Designing a minibinder against an XRE family transcriptional regulator

A leucine lies at the heart of this site, offering a hydrophobic side chain from a helix that also carries several polar ones. It belongs to our target, an XRE family transcriptional regulator from Bacillales, and facing it is a helical minibinder of 79 residues. Every structure and effect we discuss comes from computation, and none from experiment.

Target sequence: MKQLFHEQLQILRKERNWSLEELSKKTQIGIEKLSMYENGELVPSMQTILKLSNVLEVPASNLADGLKEN

Starting binder: SDEPMRALDALFDALQGLPDETVIKLKPVLEARLAGLKAAGDQSPAGKATTRFRKKVLNEISFAVYLIEKRMRAMGLLQ

The two are predicted to dock like this:
Amino acid sequence: MKQLFHEQLQILRKERNWSLEELSKKTQIGIEKLSMYENGELVPSMQTILKLSNVLEVPASNLADGLKEN
Amino acid sequence: SDEPMRALDALFDALQGLPDETVIKLKPVLEARLAGLKAAGDQSPAGKATTRFRKKVLNEISFAVYLIEKRMRAMGLLQ
Repeated sequence: MKQLFHEQLQILRKERNWSLEELSKKTQIGIEKLSMYENGELVPSMQTILKLSNVLEVPASNLADGLKEN
Repeated sequence: SDEPMRALDALFDALQGLPDETVIKLKPVLEARLAGLKAAGDQSPAGKATTRFRKKVLNEISFAVYLIEKRMRAMGLLQ
């Protein structure tokens, strides 16, 4: 079953024992935005997905596949 | 050594605005670049920074191809 993006993001962060503050520093994305991404309240751009994928060291397509299509 | 990365980032920003014909022509170019990077591999010992840079470039090119393929499927050009 495919994981949703917001679920993947939270799991990947917690697996690394990173706080939202630590992820924010690594990605240069604000803590509030990261919280909204993890709660499913904000849909990331493709550039944001790429940045997250590089920091988390996972393929960007894995994260992008977890997004809902409109 | 950052100039190829900046060019790729600019491509990402522009992808949605490019004509369909341009996007279709970009796919084989990016695929050839990806194949070349994979074939080159580690020809000499390199530190983690070099390896991380290579992984980042591979990830970005792969993702560009992924996005182009999604667009081509929406156009009916791929299964």

That leucine is target L50. From the binder's first helix, F12 rests against it and Q47, while D9 and D13 hydrogen-bond with target Q47. From the third helix, E60 also meets L50, and F63 settles among target M46, I49, L50, A60, S61 and A64. Nearby, binder L67 touches target M46, and binder Y66 lies across target S61, A64 and D65. On the polar side, binder N59 hydrogen-bonds to target S53, N54 and the A60 backbone, binder K56 leans on N54, and binder R52 forms a salt bridge with target E57.

All substitutions are in the binder. Each variant is built on the best design so far and compared with it, and only improvements are carried forward.

1. Under F12W/K25R, the predicted affinity moves downward. The larger ring at position 12 keeps target Q47 and reaches M46, but gives up L50. Position 25, on the second helix, makes no lasting contact either way. Uncovering the leucine may contribute to the loss.

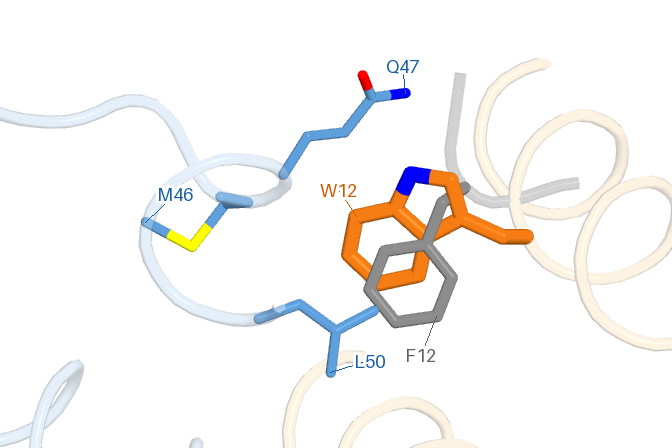
F12W beside target M46, Q47 and L50, with the old side chain gray, the new one orange and target residues blue. Throughout, dashed lines are the polar contacts of just the one model drawn; the text goes by what most predictions agree on, which may be fewer bonds.

2. We look next at F12W/K38E, and the predicted call is reduced binding. This time tryptophan holds target L50 and lets go of Q47, while position 38 stays off the interface. In these surroundings, the bulkier ring seems unable to cover both residues as phenylalanine does.

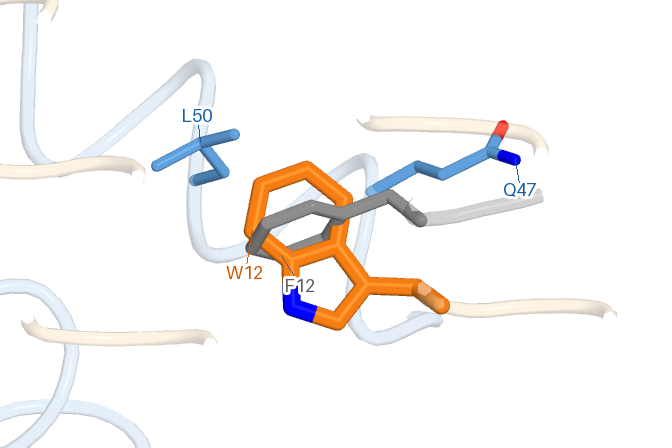
F12W with target Q47 and L50.

3. Let's talk about K25R/K38E/K48R. It is predicted to help binding. None of these positions engages the target consistently, before or after, so the contacts do not explain the gain. All three substitutions are carried forward. Since K25R and K38E appear here too, suspicion for the earlier losses falls on the tryptophan.

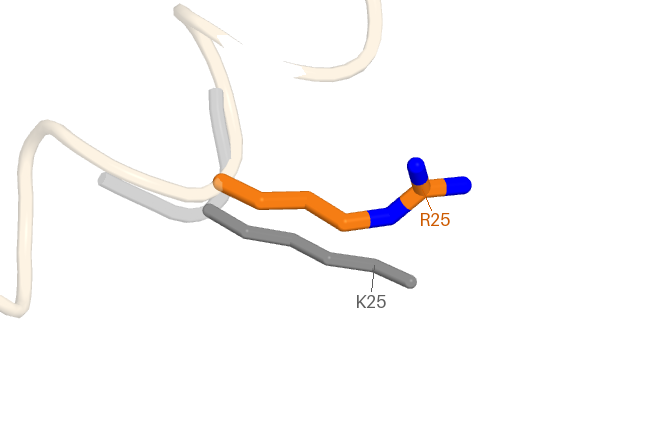
K25R, with no target residue near enough to draw.

4. A flag on N59D/K70R: a large predicted loss of affinity. Binder N59 had been hydrogen-bonding to target S53, N54 and the A60 backbone, whereas K70 had no regular partner. Now the binder cannot be placed reliably. Aspartate adds a charge and lacks asparagine's donor group, which could break that network, though its effect is not isolated.

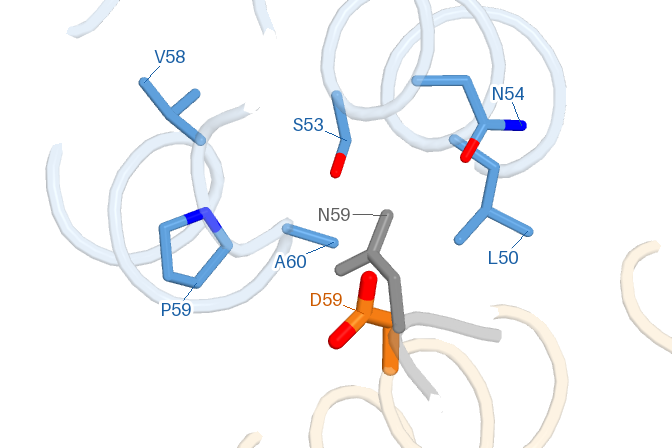
N59D among target L50, S53, N54 and A60.

5. With F12R/F63T, the modelled affinity falls sharply, and no convincing complex emerges. In the best design so far, F12 covers target M46, Q47 and L50, and F63 fills the neighbouring patch around I49 and A64. Trading these rings for a charged side chain and a small polar one probably strips out the hydrophobic centre of the interface.

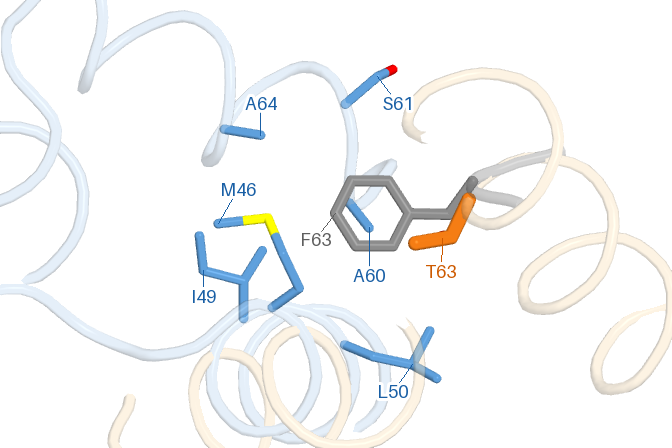
F63T, laid onto the earlier design's pose, with target M46, I49, L50, A60, S61 and A64.

6. Under F12Q/K70Q, the computed affinity moves far downward, and the binder's placement becomes uncertain. Because K70 had no persistent contact, the likelier cause is at position 12, where polar, flexible glutamine would be a poor cover for target M46 and L50.

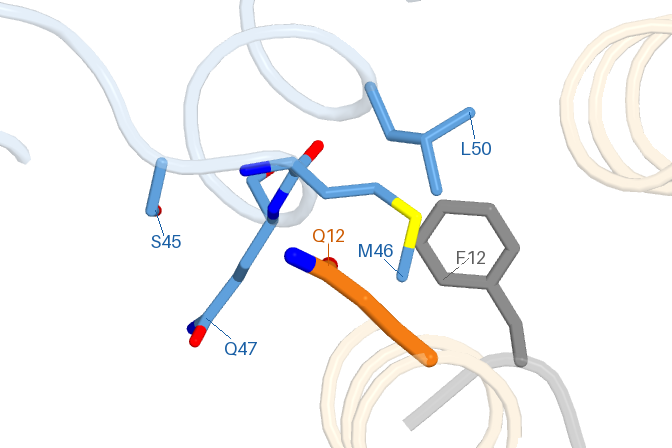
F12Q near target S45, M46, Q47 and L50.

7. Now we look at F12W/A32S, where the predicted call is greatly reduced binding. Tryptophan retains target Q47 but loses M46 and L50, and binder F63 slips away from target I49. Position 32 remains outside the interface. The larger ring may be unsettling its neighbours, although serine could also weaken the binder's second helix.

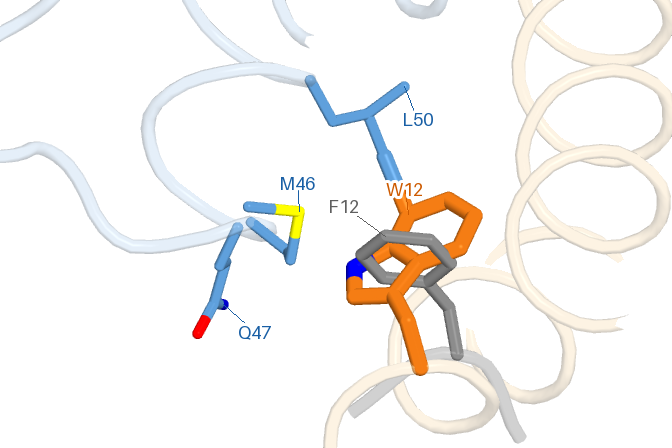
F12W alongside target M46, Q47 and L50.

8. Let's talk about D13L/F63W. It is expected to hurt binding badly, and it yields no trustworthy bound structure. Binder D13 was only grazing target Q47, while F63 was closely surrounded by residues including target M46, I49 and L50. Tryptophan may be too big for that space, but we cannot exclude a cost from D13L.

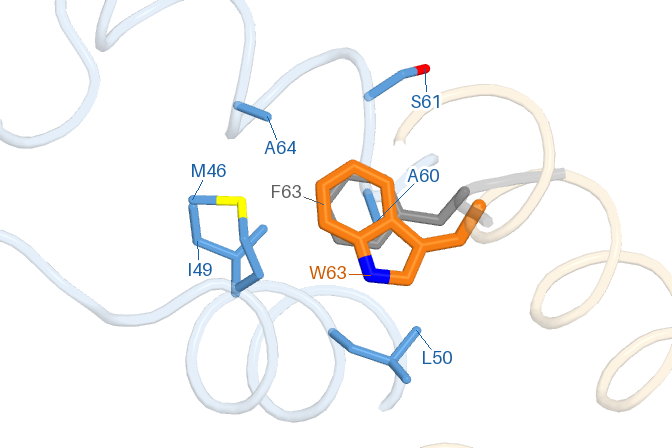
F63W, laid onto the earlier design's pose, among target M46, I49, L50, A60, S61 and A64.

9. A flag on D13E/R33T: a predicted loss of affinity. Glutamate, despite its extra length, merely brushes target Q47 as aspartate did, and position 33 has no stable partner on the target in either form. The contacts leave this result unexplained.

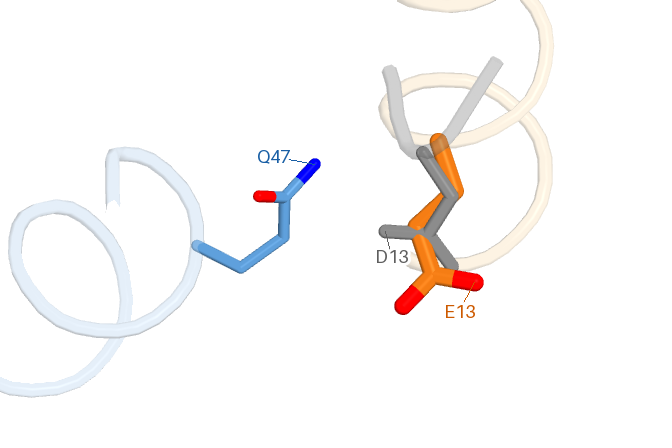
D13E beside target Q47.

10. With K56R/E60T, the predicted affinity rises. The partners are unchanged: position 56 lies against target N54, and position 60 against target L50. Threonine, uncharged and bearing a methyl group, is plausibly a better neighbour for leucine than glutamate is, but we cannot divide the credit. Both substitutions are carried forward.

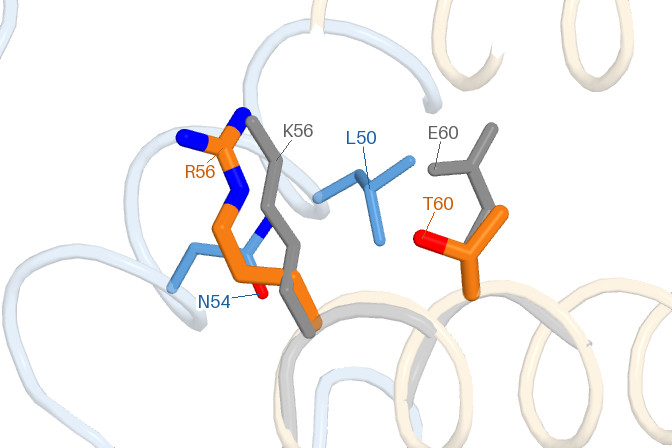
E60T and K56R with target L50 and N54.

11. Under F12Y/R56F/N59L, the modelled affinity moves steeply downward, with no dependable arrangement of the two proteins. Leucine's side chain cannot make the hydrogen bonds that N59 made to target S53, N54 and A60. Meanwhile, phenylalanine replaces the arginine beside polar N54, and tyrosine adds a hydroxyl to the ring that covered target M46 and L50. Any of these could contribute.

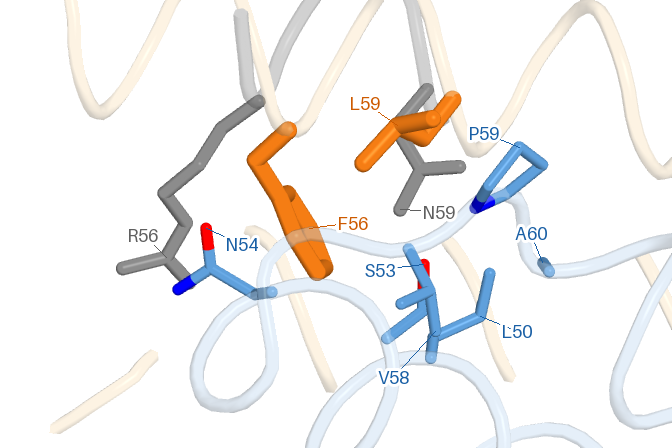
N59L and R56F near target L50, S53, N54 and A60.

12. We turn to F12W/R56K, and the predicted call is enhanced binding. Tryptophan gives up target M46 but now covers Q47 and L50 together. The restored lysine still meets target N54, adding a hydrogen bond to its backbone and a salt bridge with target E57. Why might tryptophan fit here? The earlier tryptophan variants all had binder E60, and the smaller T60 may leave it room beside L50. That is an inference, since position 56 changes too. We carry W12 and K56 forward.

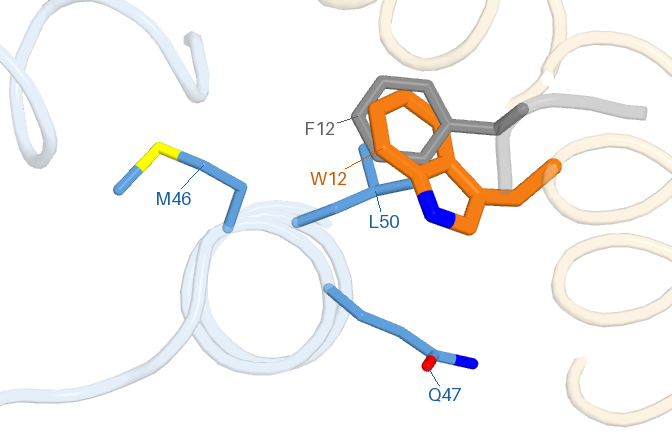
F12W against target M46, Q47 and L50.

13. Let's talk about M5Y/L8Y/W12H. It is predicted to hurt binding severely. Binder M5 had rested on target K51, L8 on target N54, and W12 on target Q47 and L50; none of their replacements keeps a hold. Binder R52 and K56 also lose contacts with target E57, and K56 its bond to the N54 backbone. Reshaping this face of the first helix seems to disturb the third as well.

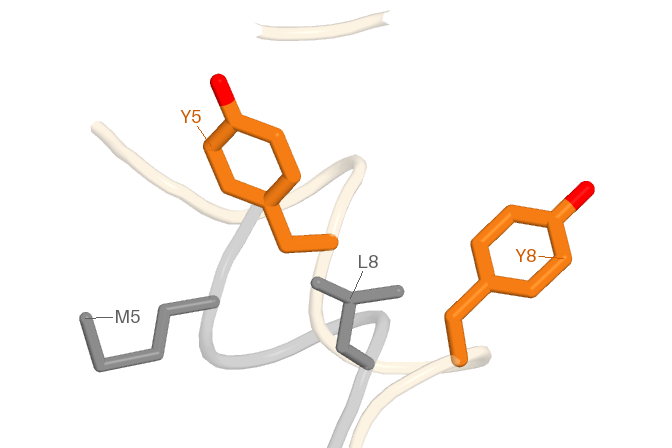
M5Y and L8Y, with the old binder laid onto the new pose and no target residue close enough to draw.

14. A flag on M5L/L67V: a large computed loss of affinity. Leucine at position 5 no longer reaches target K51, nor valine at position 67 target M46. Binder W12 picks up M46, but K56 loses its links to target E57 and the N54 backbone. Both replacements are still hydrophobic, so reach and shape may be what is missing.

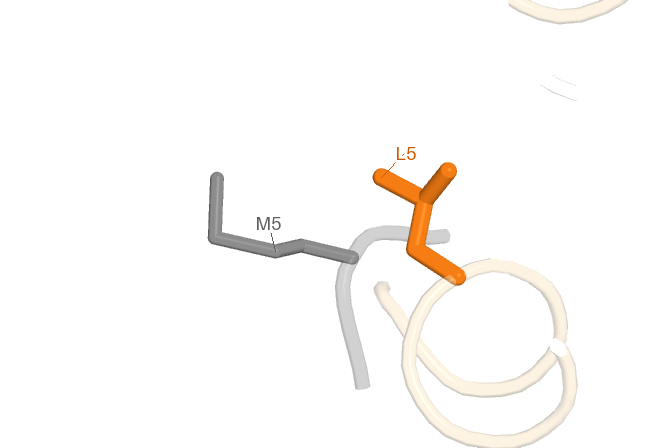
M5L, with the old binder laid onto the new pose and no target residue within drawing range.

15. With D9Q/F63W, the expected affinity falls a long way, and the binder finds no well-defined position. Binder D9 had only a glancing contact with target K51, whereas F63 occupied the patch between target M46 and A64. Both variants containing F63W have now fared very poorly with different companions, which strengthens the suspicion that tryptophan crowds this spot.

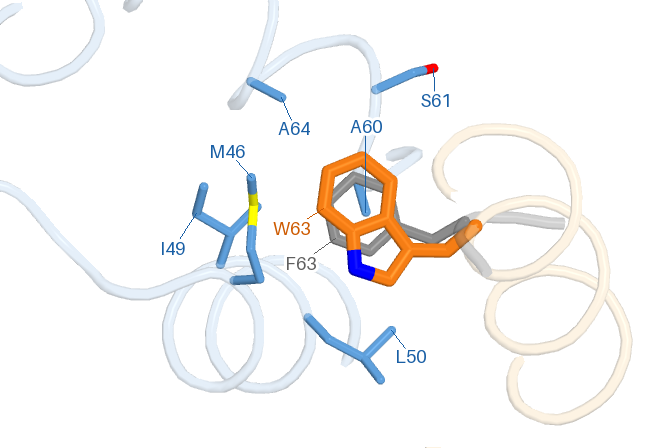
F63W among target M46, I49, L50, A60, S61 and A64.

16. Under D13E/R33I/M72R, the predicted affinity hardly moves. Glutamate just skims target Q47, which D13 no longer engages in this design, and positions 33 and 72 stay out of regular contact. An almost unchanged interface fits the result, and the substitutions are not kept.

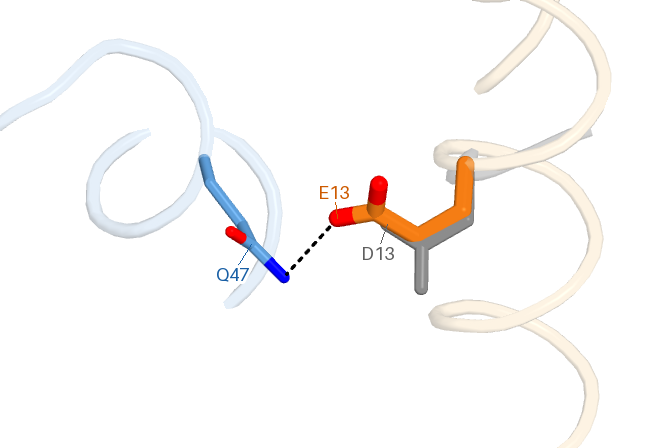
D13E near target Q47.

17. We look now at L8T/Y66L, and the predicted call is much weaker binding, without a reliable model of the complex. Binder L8 had touched target N54, while Y66 spanned target S61, A64 and D65 and hydrogen-bonded to D65. Leucine offers neither tyrosine's flat ring nor its hydroxyl, and threonine at position 8 is shorter and less suited to a helix. Either change could matter.

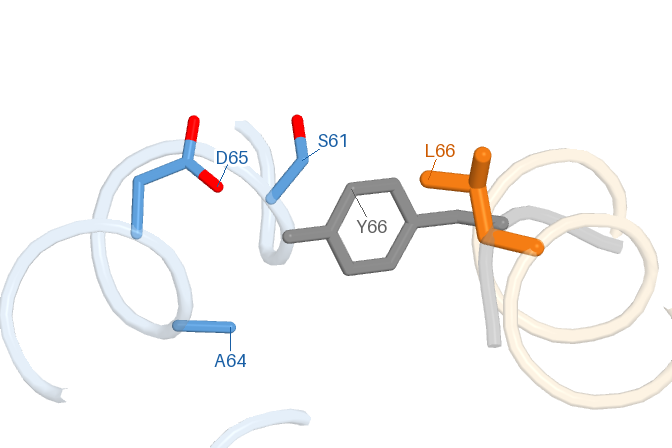
Y66L with target S61, A64 and D65.

18. Let's talk about W12F/E38K/T60E. It is predicted to hurt binding greatly. Phenylalanine keeps target L50 but loses Q47, and glutamate also keeps L50 but lacks the hydrogen bond T60 was making to target N54. Position 38 stays clear of the target, while binder K56 loses its hold on target E57 and the N54 backbone. This suggests that positions 12, 56 and 60 work together.

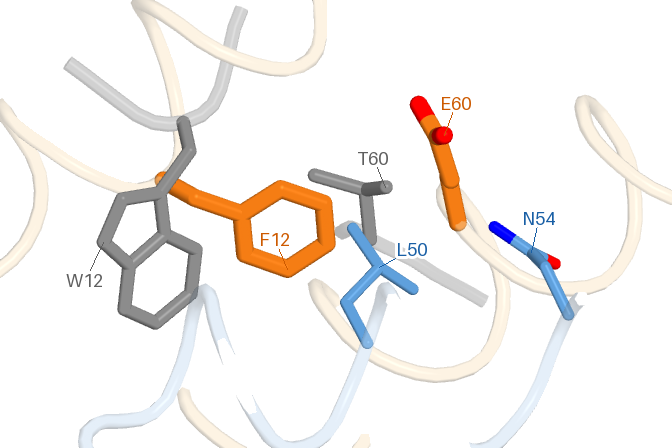
W12F and T60E, with the old binder laid onto the new pose, beside target L50 and N54.

The best design overall is variant 12, which carries F12W/K25R/K38E/K48R/E60T relative to the start. It is predicted to bind far better than the starting binder, and its interface is modelled with confidence.

Final binder: SDEPMRALDALWDALQGLPDETVIRLKPVLEARLAGLEAAGDQSPAGRATTRFRKKVLNTISFAVYLIEKRMRAMGLLQ

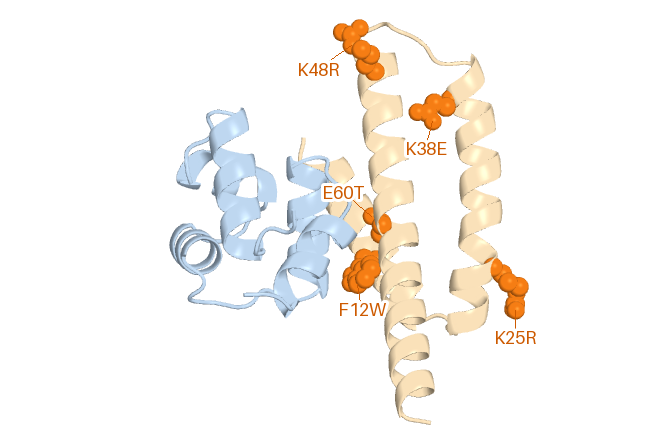
The whole final complex, with the target pale blue, the binder pale orange and side chains that differ from the start as orange spheres.

So what does this target want? The predictions favor a hydrophobic centre around its L50 and M46: phenylalanine at binder position 63, leucine at 67 and a large nonpolar ring at 12. Tryptophan is favored at 12 only alongside threonine at 60, which touches target L50 and hydrogen-bonds to N54.

Around that centre, they favor well-placed polar groups: asparagine at 59 for target S53, N54 and the A60 backbone, tyrosine at 66 for target D65, and arginine at 52 with lysine at 56 for target E57. On the first helix, binder M5 and L8 extend the interface over target K51 and N54, and binder D2 hydrogen-bonds to target Q28.

The predictions argue against enlarging or shrinking F63, putting a polar or charged residue at 12, removing the amide at 59, or shortening the side chains at the rim. Those warnings come from substitutions made in combination, and as position 12 shows, a side chain has to be judged together with its neighbours.